# A nanobody against the strand surface of a ribosomal subunit interface protein

This site on the ribosomal subunit interface protein from Formosa poses a problem of mixed chemistry. Its strands expose leucines and valines among lysines and glutamates, with a polar stretch of helix alongside, so a binder that covers the nonpolar groups also meets charges of both signs.

Target sequence: MELQFEYVNIPKNNYFEYLAEEHLNPLAKKFPIVIEAKVLFKVENTSVNIDNVCLINLKTKESSIVVEAHETSIEQAIHKTSKSLENELQNTYKNN

Starting nanobody: QVQLVESGGGMVQPGGSLRLSCAASGFTSSSLLDSWVRRAPGKGPEWVSDIFVREGPTYYADSVKGRFTISRDNAKNTLYLQMNSLKPEDTALYYCVKFYIENGLSRKSWGQGTQVTVSS

Predicted complex (target, then binder):
């Protein structure tokens, strides 16, 4: 499936894009209603911590599913958002 | 709880312009993404435009690229769609949709829609 990437306060990173593809492409095969995804990586500096954010807008033929994770690394945020998308897809389209 | 009210629809001639608004009221839920979706007569929903609410990147369907502009006024918590160079095929009921997380689950809220009619 087609993925578009955005970066906020973090430089472009081909490994993050590869990792996101590895998590998301299987979802598109399992759920044919999935069309594309817009993936955003962000680093937020709080007064306490540096926060790593992955935000995904997964588009389907009928709607979108939008998930976000805040983790200690971008890799963990990708994993968590990918898992959240899988759960939402199964809850919404498990008879498909 | 978020309540969404669209406005700004109406009838215009081809080539005309309209600006749609979507006001959110009630307790503010942080949305992650705001969208405009339209439904033409006898057709299913068609995504028009998205904006990542806090981050700013915007996206458009190919059919509206260069003619429509999505924006927000964060102080008023209002979403806009500026529609220029309108065509008869833009005739539809236009909805705003806000996407947010509630109790760890992706949620969305729809407005009631505002009618846009482009008549020749």
């Amino acid at each position: 499936m087609e993925l578009q990437f955005e970066y906020v306060n973090i430089p472009k990173n081909n490994y993050f894009e590869y990792l996101a593809e590895e998590h998301l492409n299987p979802l598109a095969k399992k759920f044919p209603i999935v069309i594309e995804a817009k993936v955003l990586f962000k680093v937020e500096n709080t007064s306490v911590n540096i926060d790593n954010v992955c935000l995904i807008n997964l588009k389907t033929k009928e709607s979108s599913i939008v998930v976000e994770a805040h983790e200690t690394s971008i890799e963990q945020a990708i994993h968590k958002t990918s898992k959240s998308l899988e759960n939402e897809l199964q809850n919404t389209y498990k008879n498909n | 709880q978020v309540q969404l009210v669209e406005s700004g629809g109406g009838m215009v001639q081809p080539g005309g312009s309209l600006r749609l608004s979507c006001a959110a009221s009630g307790f503010t839920s942080s949305s992650l993404l705001d969208s405009w979706v339209r439904r033409a007569p006898g057709k299913g929903p068609e995504w028009v435009s998205d904006i990542f609410v806090r981050e700013g990147p915007t996206y458009y369907a190919d059919s509206v690229k260069g003619r429509f502009t999505i924006s927000r006024d964060n102080a008023k918590n209002t979403l806009y769609l500026q529609m220029n160079s309108l065509k008869p095929e833009d005739t539809a009921l236009y909805y705003c949709v806000k996407f947010y997380i509630e109790n760890g689950l992706s949620r969305k809220s729809w407005g009631q829609g505002t009618q846009v009619t482009v008549s020749s």

All structures and binding outcomes here are computed, not measured. Numbering runs sequentially along each chain, without an antibody scheme. Each mutant of the nanobody is built on the best design so far and compared with it, and changes carry forward only where stated.

## CDR2 and the target's strands

The first mutant changes F to N at position 52, where the ring lies against target K38, L40, L55 and N57. Should the binder carry this change, its predicted affinity falls sharply. No reliable bound structure emerges, probably because a small amide cannot cover the leucines as the ring does.

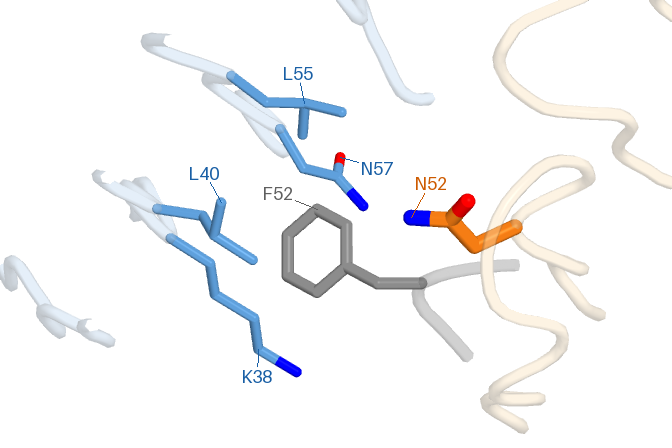
F to N at position 52, with the old side chain gray, the new one orange and target K38, L40, L55 and N57 blue. The close-ups each come from a single predicted structure, whose polar contacts are dashed; only those that persist from model to model count as bonds in the text.

D to L at position 50 replaces a carboxylate that hydrogen-bonds to target N57 and forms a salt bridge with target K59. This mutant's modelled grip is far looser than before. Its placement is uncertain, plausibly because leucine can make neither interaction.

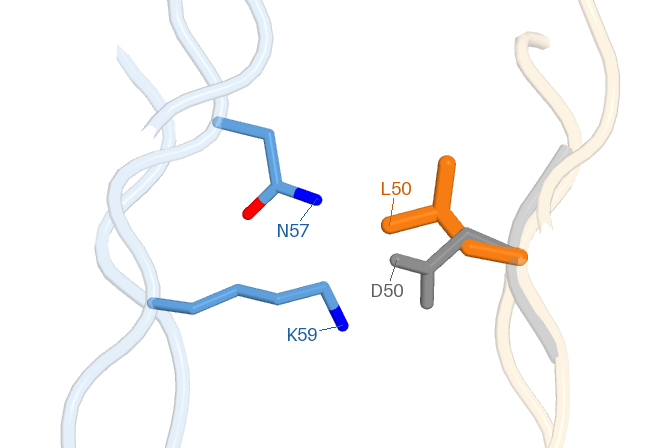
D to L at position 50, overlaid on the earlier pose beside target N57 and K59.

D to P at position 50 replaces the same partner of target N57 and K59. The prediction is that it greatly weakens binding. No dependable complex results; proline lacks the charge and may also distort the backbone.

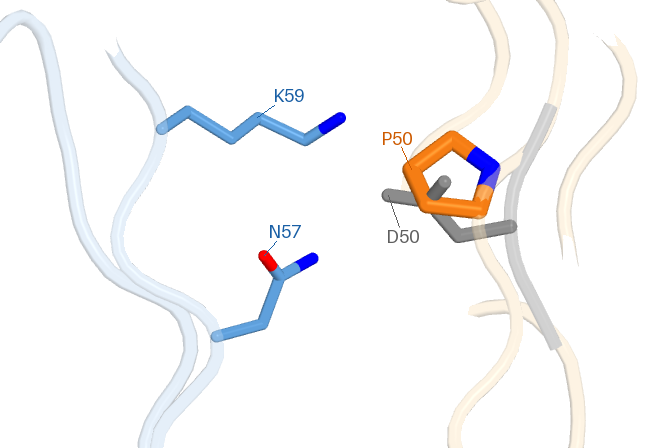
D to P at position 50, overlaid on the earlier pose beside target N57 and K59.

## Polar contacts of CDR2 and CDR3

Y to F at position 59 comes with S to D at position 106. Binder Y59 touches target K38 and hydrogen-bonds to target E6, while binder S106 hydrogen-bonds to the target's V66 backbone and, through its own backbone, to E88. With both changes, expected affinity drops steeply. The binding mode is unresolved, and either the lost tyrosine hydroxyl or an acid beside E88 could be responsible.

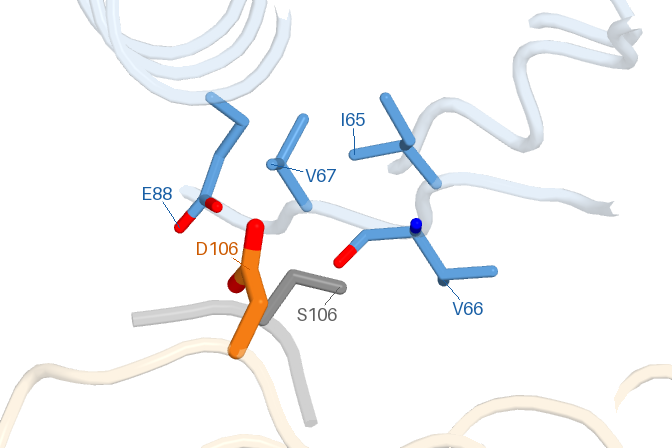
S to D at position 106, overlaid on the earlier pose near target I65, V66, V67 and E88.

The next mutant pairs R to D at position 54, where the arginine sits near the like charge of target K42, with S to N at position 106, beside target V66 and E88. Its computed hold is much looser. No trustworthy pose shows why, but any relief of repulsion appears to be outweighed.

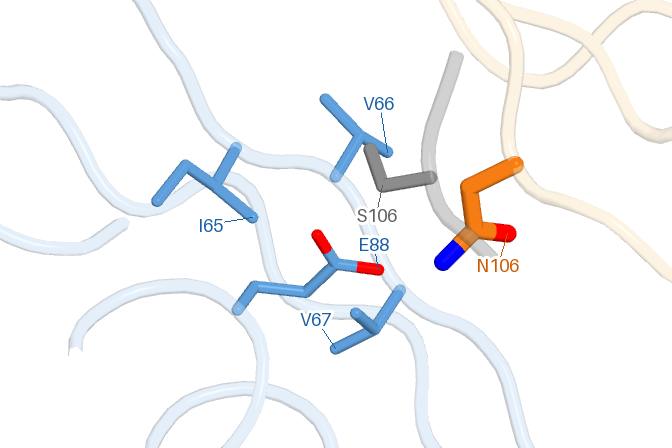
S to N at position 106, overlaid on the earlier pose near target I65, V66, V67 and E88.

I to Y at position 101 accompanies K to E at position 108. The isoleucine only grazes target V66 and V67, and the lysine hydrogen-bonds to target S63. The pair is predicted to strengthen binding, and this becomes the best design so far. Binder Y101 rests on target V67 and E68 and hydrogen-bonds to S84 in the target's helix. Binder E108 keeps the S63 bond, and binder S106 gains contact with target I65 and V66. The tyrosine's reach is a plausible cause, although neither change is tested alone.

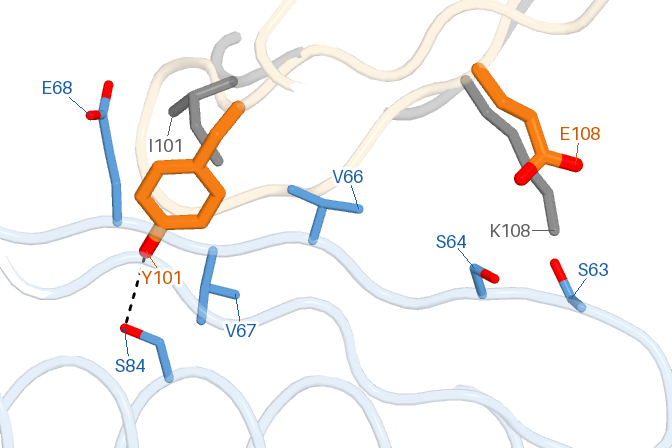
I to Y at position 101 and K to E at position 108, with target S63, V67, E68 and S84.

## Around target V66, K42 and E68

In CDR1, L to Y at position 33 joins S to Y at position 35. The leucine touches target N57 and V66, whereas the serine has no lasting contact. Should the binder carry both tyrosines, its predicted affinity falls a long way. It finds no convincing placement, perhaps because the rings crowd the interface.

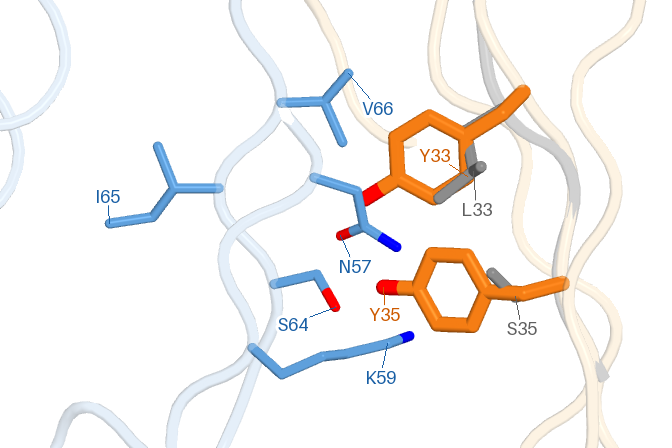
L to Y at position 33 and S to Y at position 35, overlaid on the earlier pose near target N57, K59 and V66.

E to V at position 55 alters a CDR2 residue that lies along target V8, L40 and K42 and pairs with that lysine's charge. The mutant's modelled grip is far weaker. Its pose is uncertain, which suggests that a short nonpolar side chain cannot make up for the salt bridge.

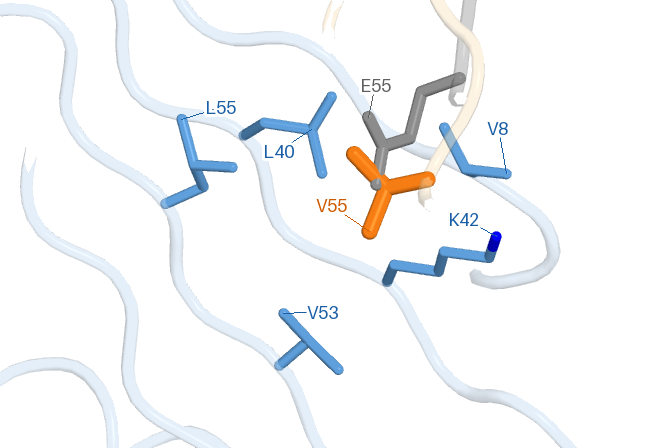
E to V at position 55, with target V8, L40, K42 and L55.

R to Y at position 54 is combined with Y to A at position 101. In the best design so far, the arginine forms a salt bridge with target E68 while staying near target K42, and the tyrosine meets target V67, E68 and S84. The expectation is much weaker binding. No reliable structure results, and losing either set of contacts could explain it.

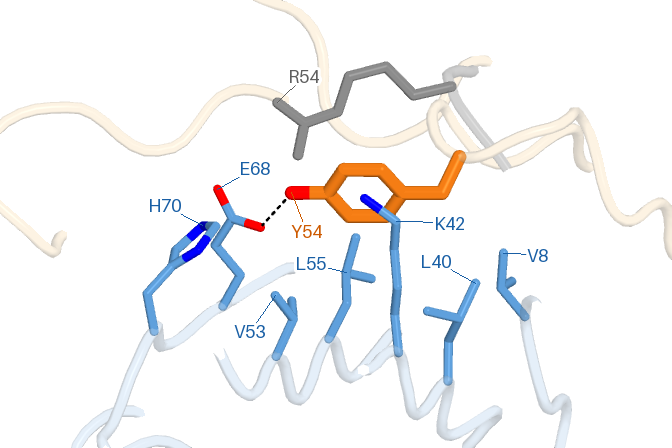
R to Y at position 54, with target K42, L55, E68 and H70.

F to H at position 99 replaces a CDR3 ring that covers target S64 and V66. With histidine there, computed affinity falls sharply. Binder H99 retains only V66, while binder S106 no longer rests against V66 and binder E108 loses its bond to target S63. The smaller, more polar ring seems to seat the loop less well.

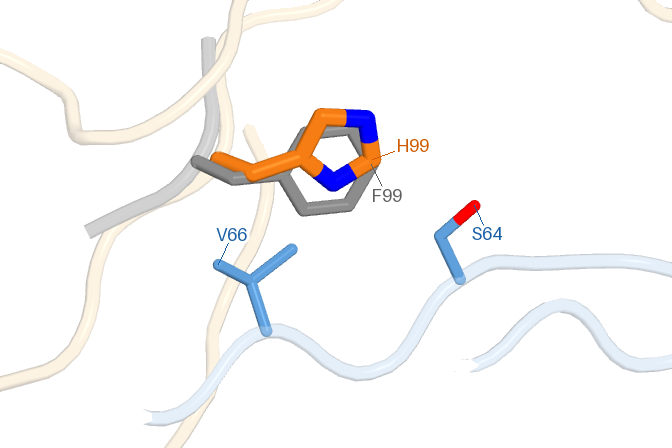
F to H at position 99, with target S64 and V66.

L to K at position 32 comes with E to M at position 55. The leucine contacts target V66 and E68, and the glutamate pairs with target K42. This mutant's predicted hold is far looser. No clear pose emerges; a charge beside V66 and the missing salt bridge are both possible causes.

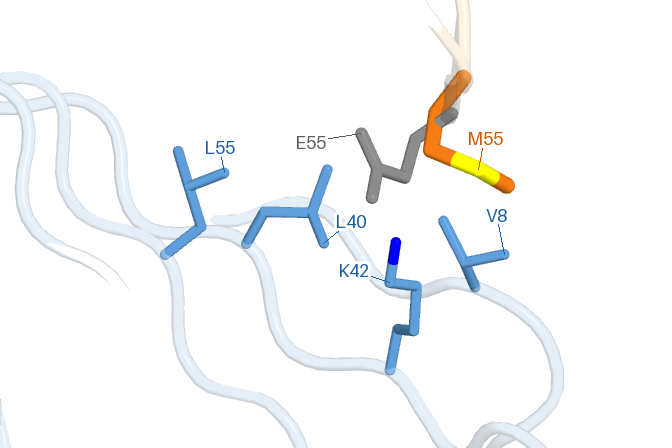
E to M at position 55, with target V8, L40, K42 and L55.

R to M at position 54, made alone, removes the positive charge near target K42 and E68. The change is predicted to weaken binding greatly. The complex is poorly defined, suggesting that attraction to E68 outweighs repulsion from K42, which also fits the aspartate and tyrosine mutants here.

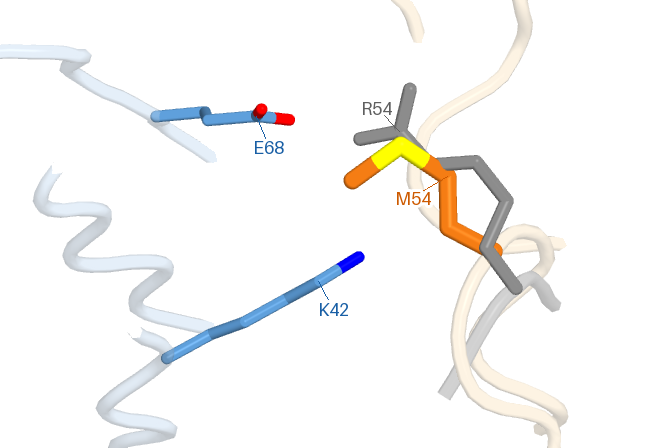
R to M at position 54, with target K42 and E68.

## The strand face and the neighbouring helix

Y to F at position 100 is paired with S to N at position 106. The tyrosine scarcely reaches target V66, while the serine nestles against target I65 and V66 and hydrogen-bonds to target V66 and E88. Should the binder carry both, its expected affinity drops steeply. Binder F100 remains marginal. Binder N106 keeps I65 and the bond to the V66 backbone, but loses the V66 packing and the E88 bond. This points to asparagine fitting poorly, without isolating it.

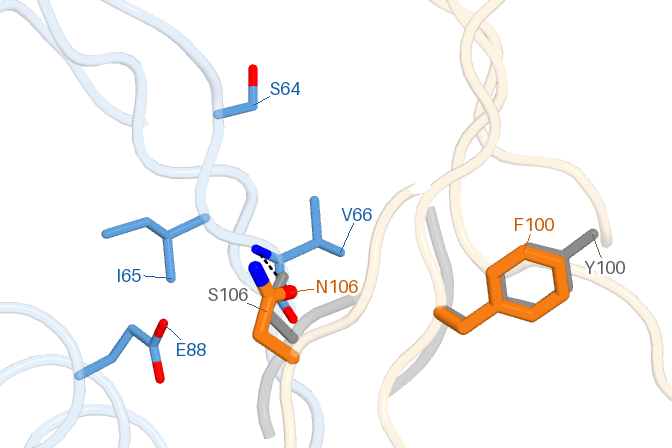
Y to F at position 100 and S to N at position 106, with target S64, I65, V66 and E88.

L to N at position 32 replaces the CDR1 leucine lying on target V66 and E68. The modelled grip is much looser than before. Binder N32 hydrogen-bonds to E68, and binder Y101 gains contact with V66, but these apparently do not repay the lost nonpolar packing.

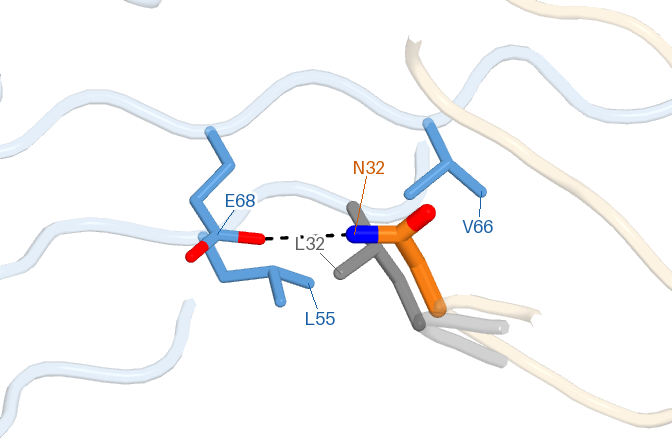
L to N at position 32, with target L55, V66 and E68.

D to H at position 50 exchanges the salt-bridge partner of target K59. The prediction is far weaker binding. No dependable pose is found, and as with leucine and proline, the missing negative charge is the likely reason.

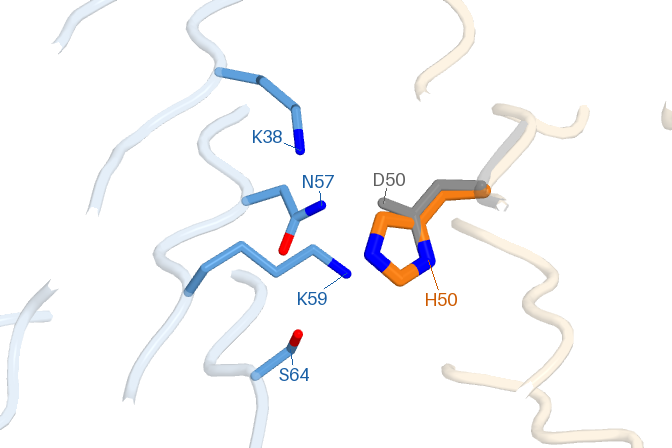
D to H at position 50, overlaid on the earlier pose near target K38, N57, K59 and S64.

L to R at position 105 alters a CDR3 residue that only brushes target E88. With arginine there, predicted affinity rises, and the mutant becomes the best design so far. Binder R105 forms a salt bridge with E88, the probable source of the gain. Binder Y101 now touches target V66, binder S106 shifts its packing from V66 to E88, and binder Y59 loses its hydrogen bond to target E6.

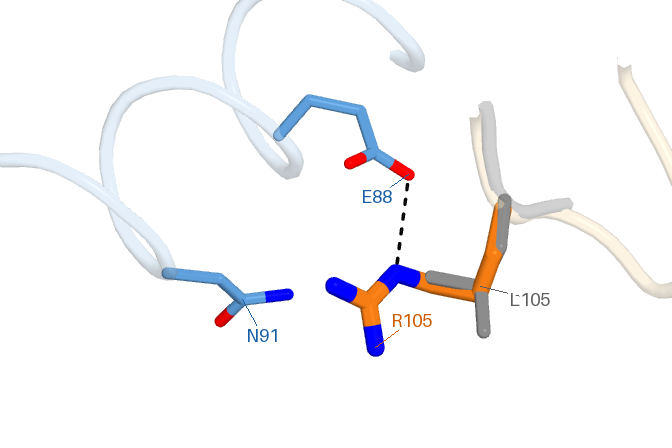
L to R at position 105, with target E88 and N91.

S to M at position 106 accompanies E to N at position 108. The serine engages target I65, V66 and E88, and the glutamate hydrogen-bonds to target S63. This mutant's computed hold is far looser. Its placement is unresolved; methionine may be too bulky and lacks the hydroxyl, though the change at 108 could also contribute.

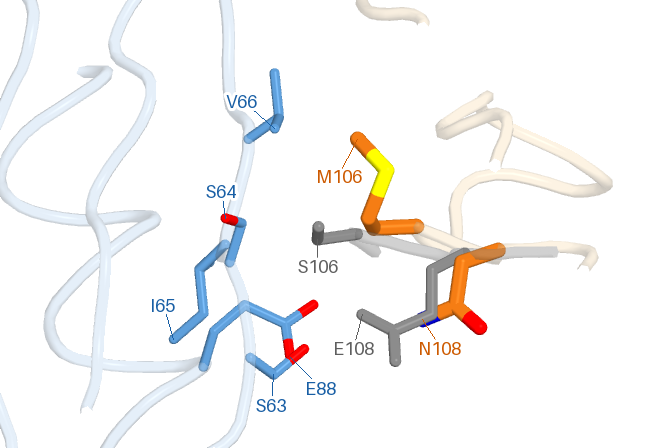
S to M at position 106 and E to N at position 108, with target S63, I65, V66 and E88.

D to E at position 50 comes with F to W at position 52. At this stage the aspartate pairs with target K59, and the phenylalanine rests only on target L40. Together the changes are predicted to strengthen binding greatly, and both are kept. Binder E50 forms salt bridges with target K38 and K59 and hydrogen-bonds to target N57, while binder W52 spreads over target L40, L55, I56, N57 and V66. Binder Y101 trades packing against target V66 for S84, and framework W47 leaves target S63. The longer acid and broader ring may both help, but their shares cannot be separated.

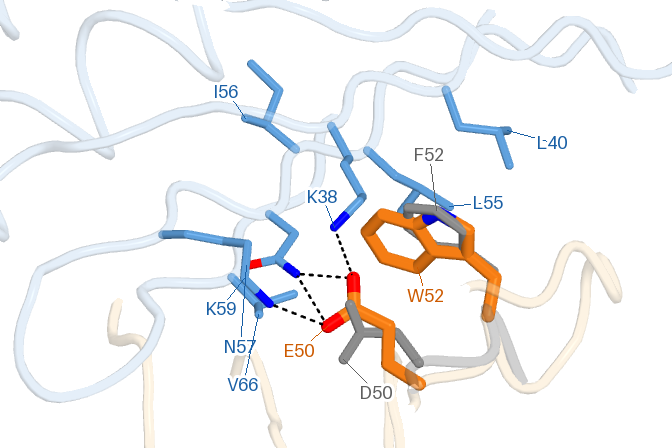
D to E at position 50 and F to W at position 52, with target K38, L40, L55, I56, N57, K59 and V66.

## The interface as a whole

The best design overall carries E50, W52, Y101, R105 and E108 as its changes. Its interface is modelled with confidence, and it is predicted to bind far better than the starting nanobody.

Final sequence: QVQLVESGGGMVQPGGSLRLSCAASGFTSSSLLDSWVRRAPGKGPEWVSEIWVREGPTYYADSVKGRFTISRDNAKNTLYLQMNSLKPEDTALYYCVKFYYENGRSRESWGQGTQVTVSS

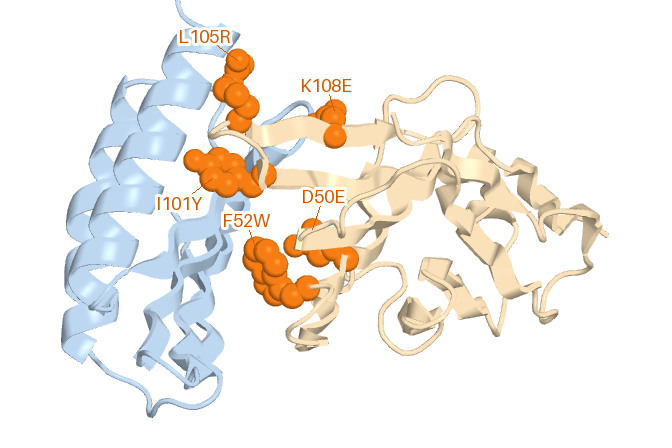
The final complex, with the target pale blue, the binder pale orange and the side chains that differ from the start as orange spheres.

The predictions favor nonpolar cover for the target's strands: a large aromatic at binder position 52 over target L40 and L55, with binder L32, F99 and probably L33 around target V66. They also favor matched charges, with acids at binder positions 50 and 55 facing target K38, K59 and K42, and arginines at 54 and 105 facing target E68 and E88. Paired changes lend less direct support to hydrogen-bonding tyrosines at binder positions 59 and 101 and a small serine at 106, while either lysine or glutamate at 108 reaches target S63.

The predictions disfavor polar replacements at binder positions 32, 52 and 99, and loss of charge at 50, 54 or 55, even where a like charge lies nearby. More tentatively, they argue against added bulk at 33, 35 and 106.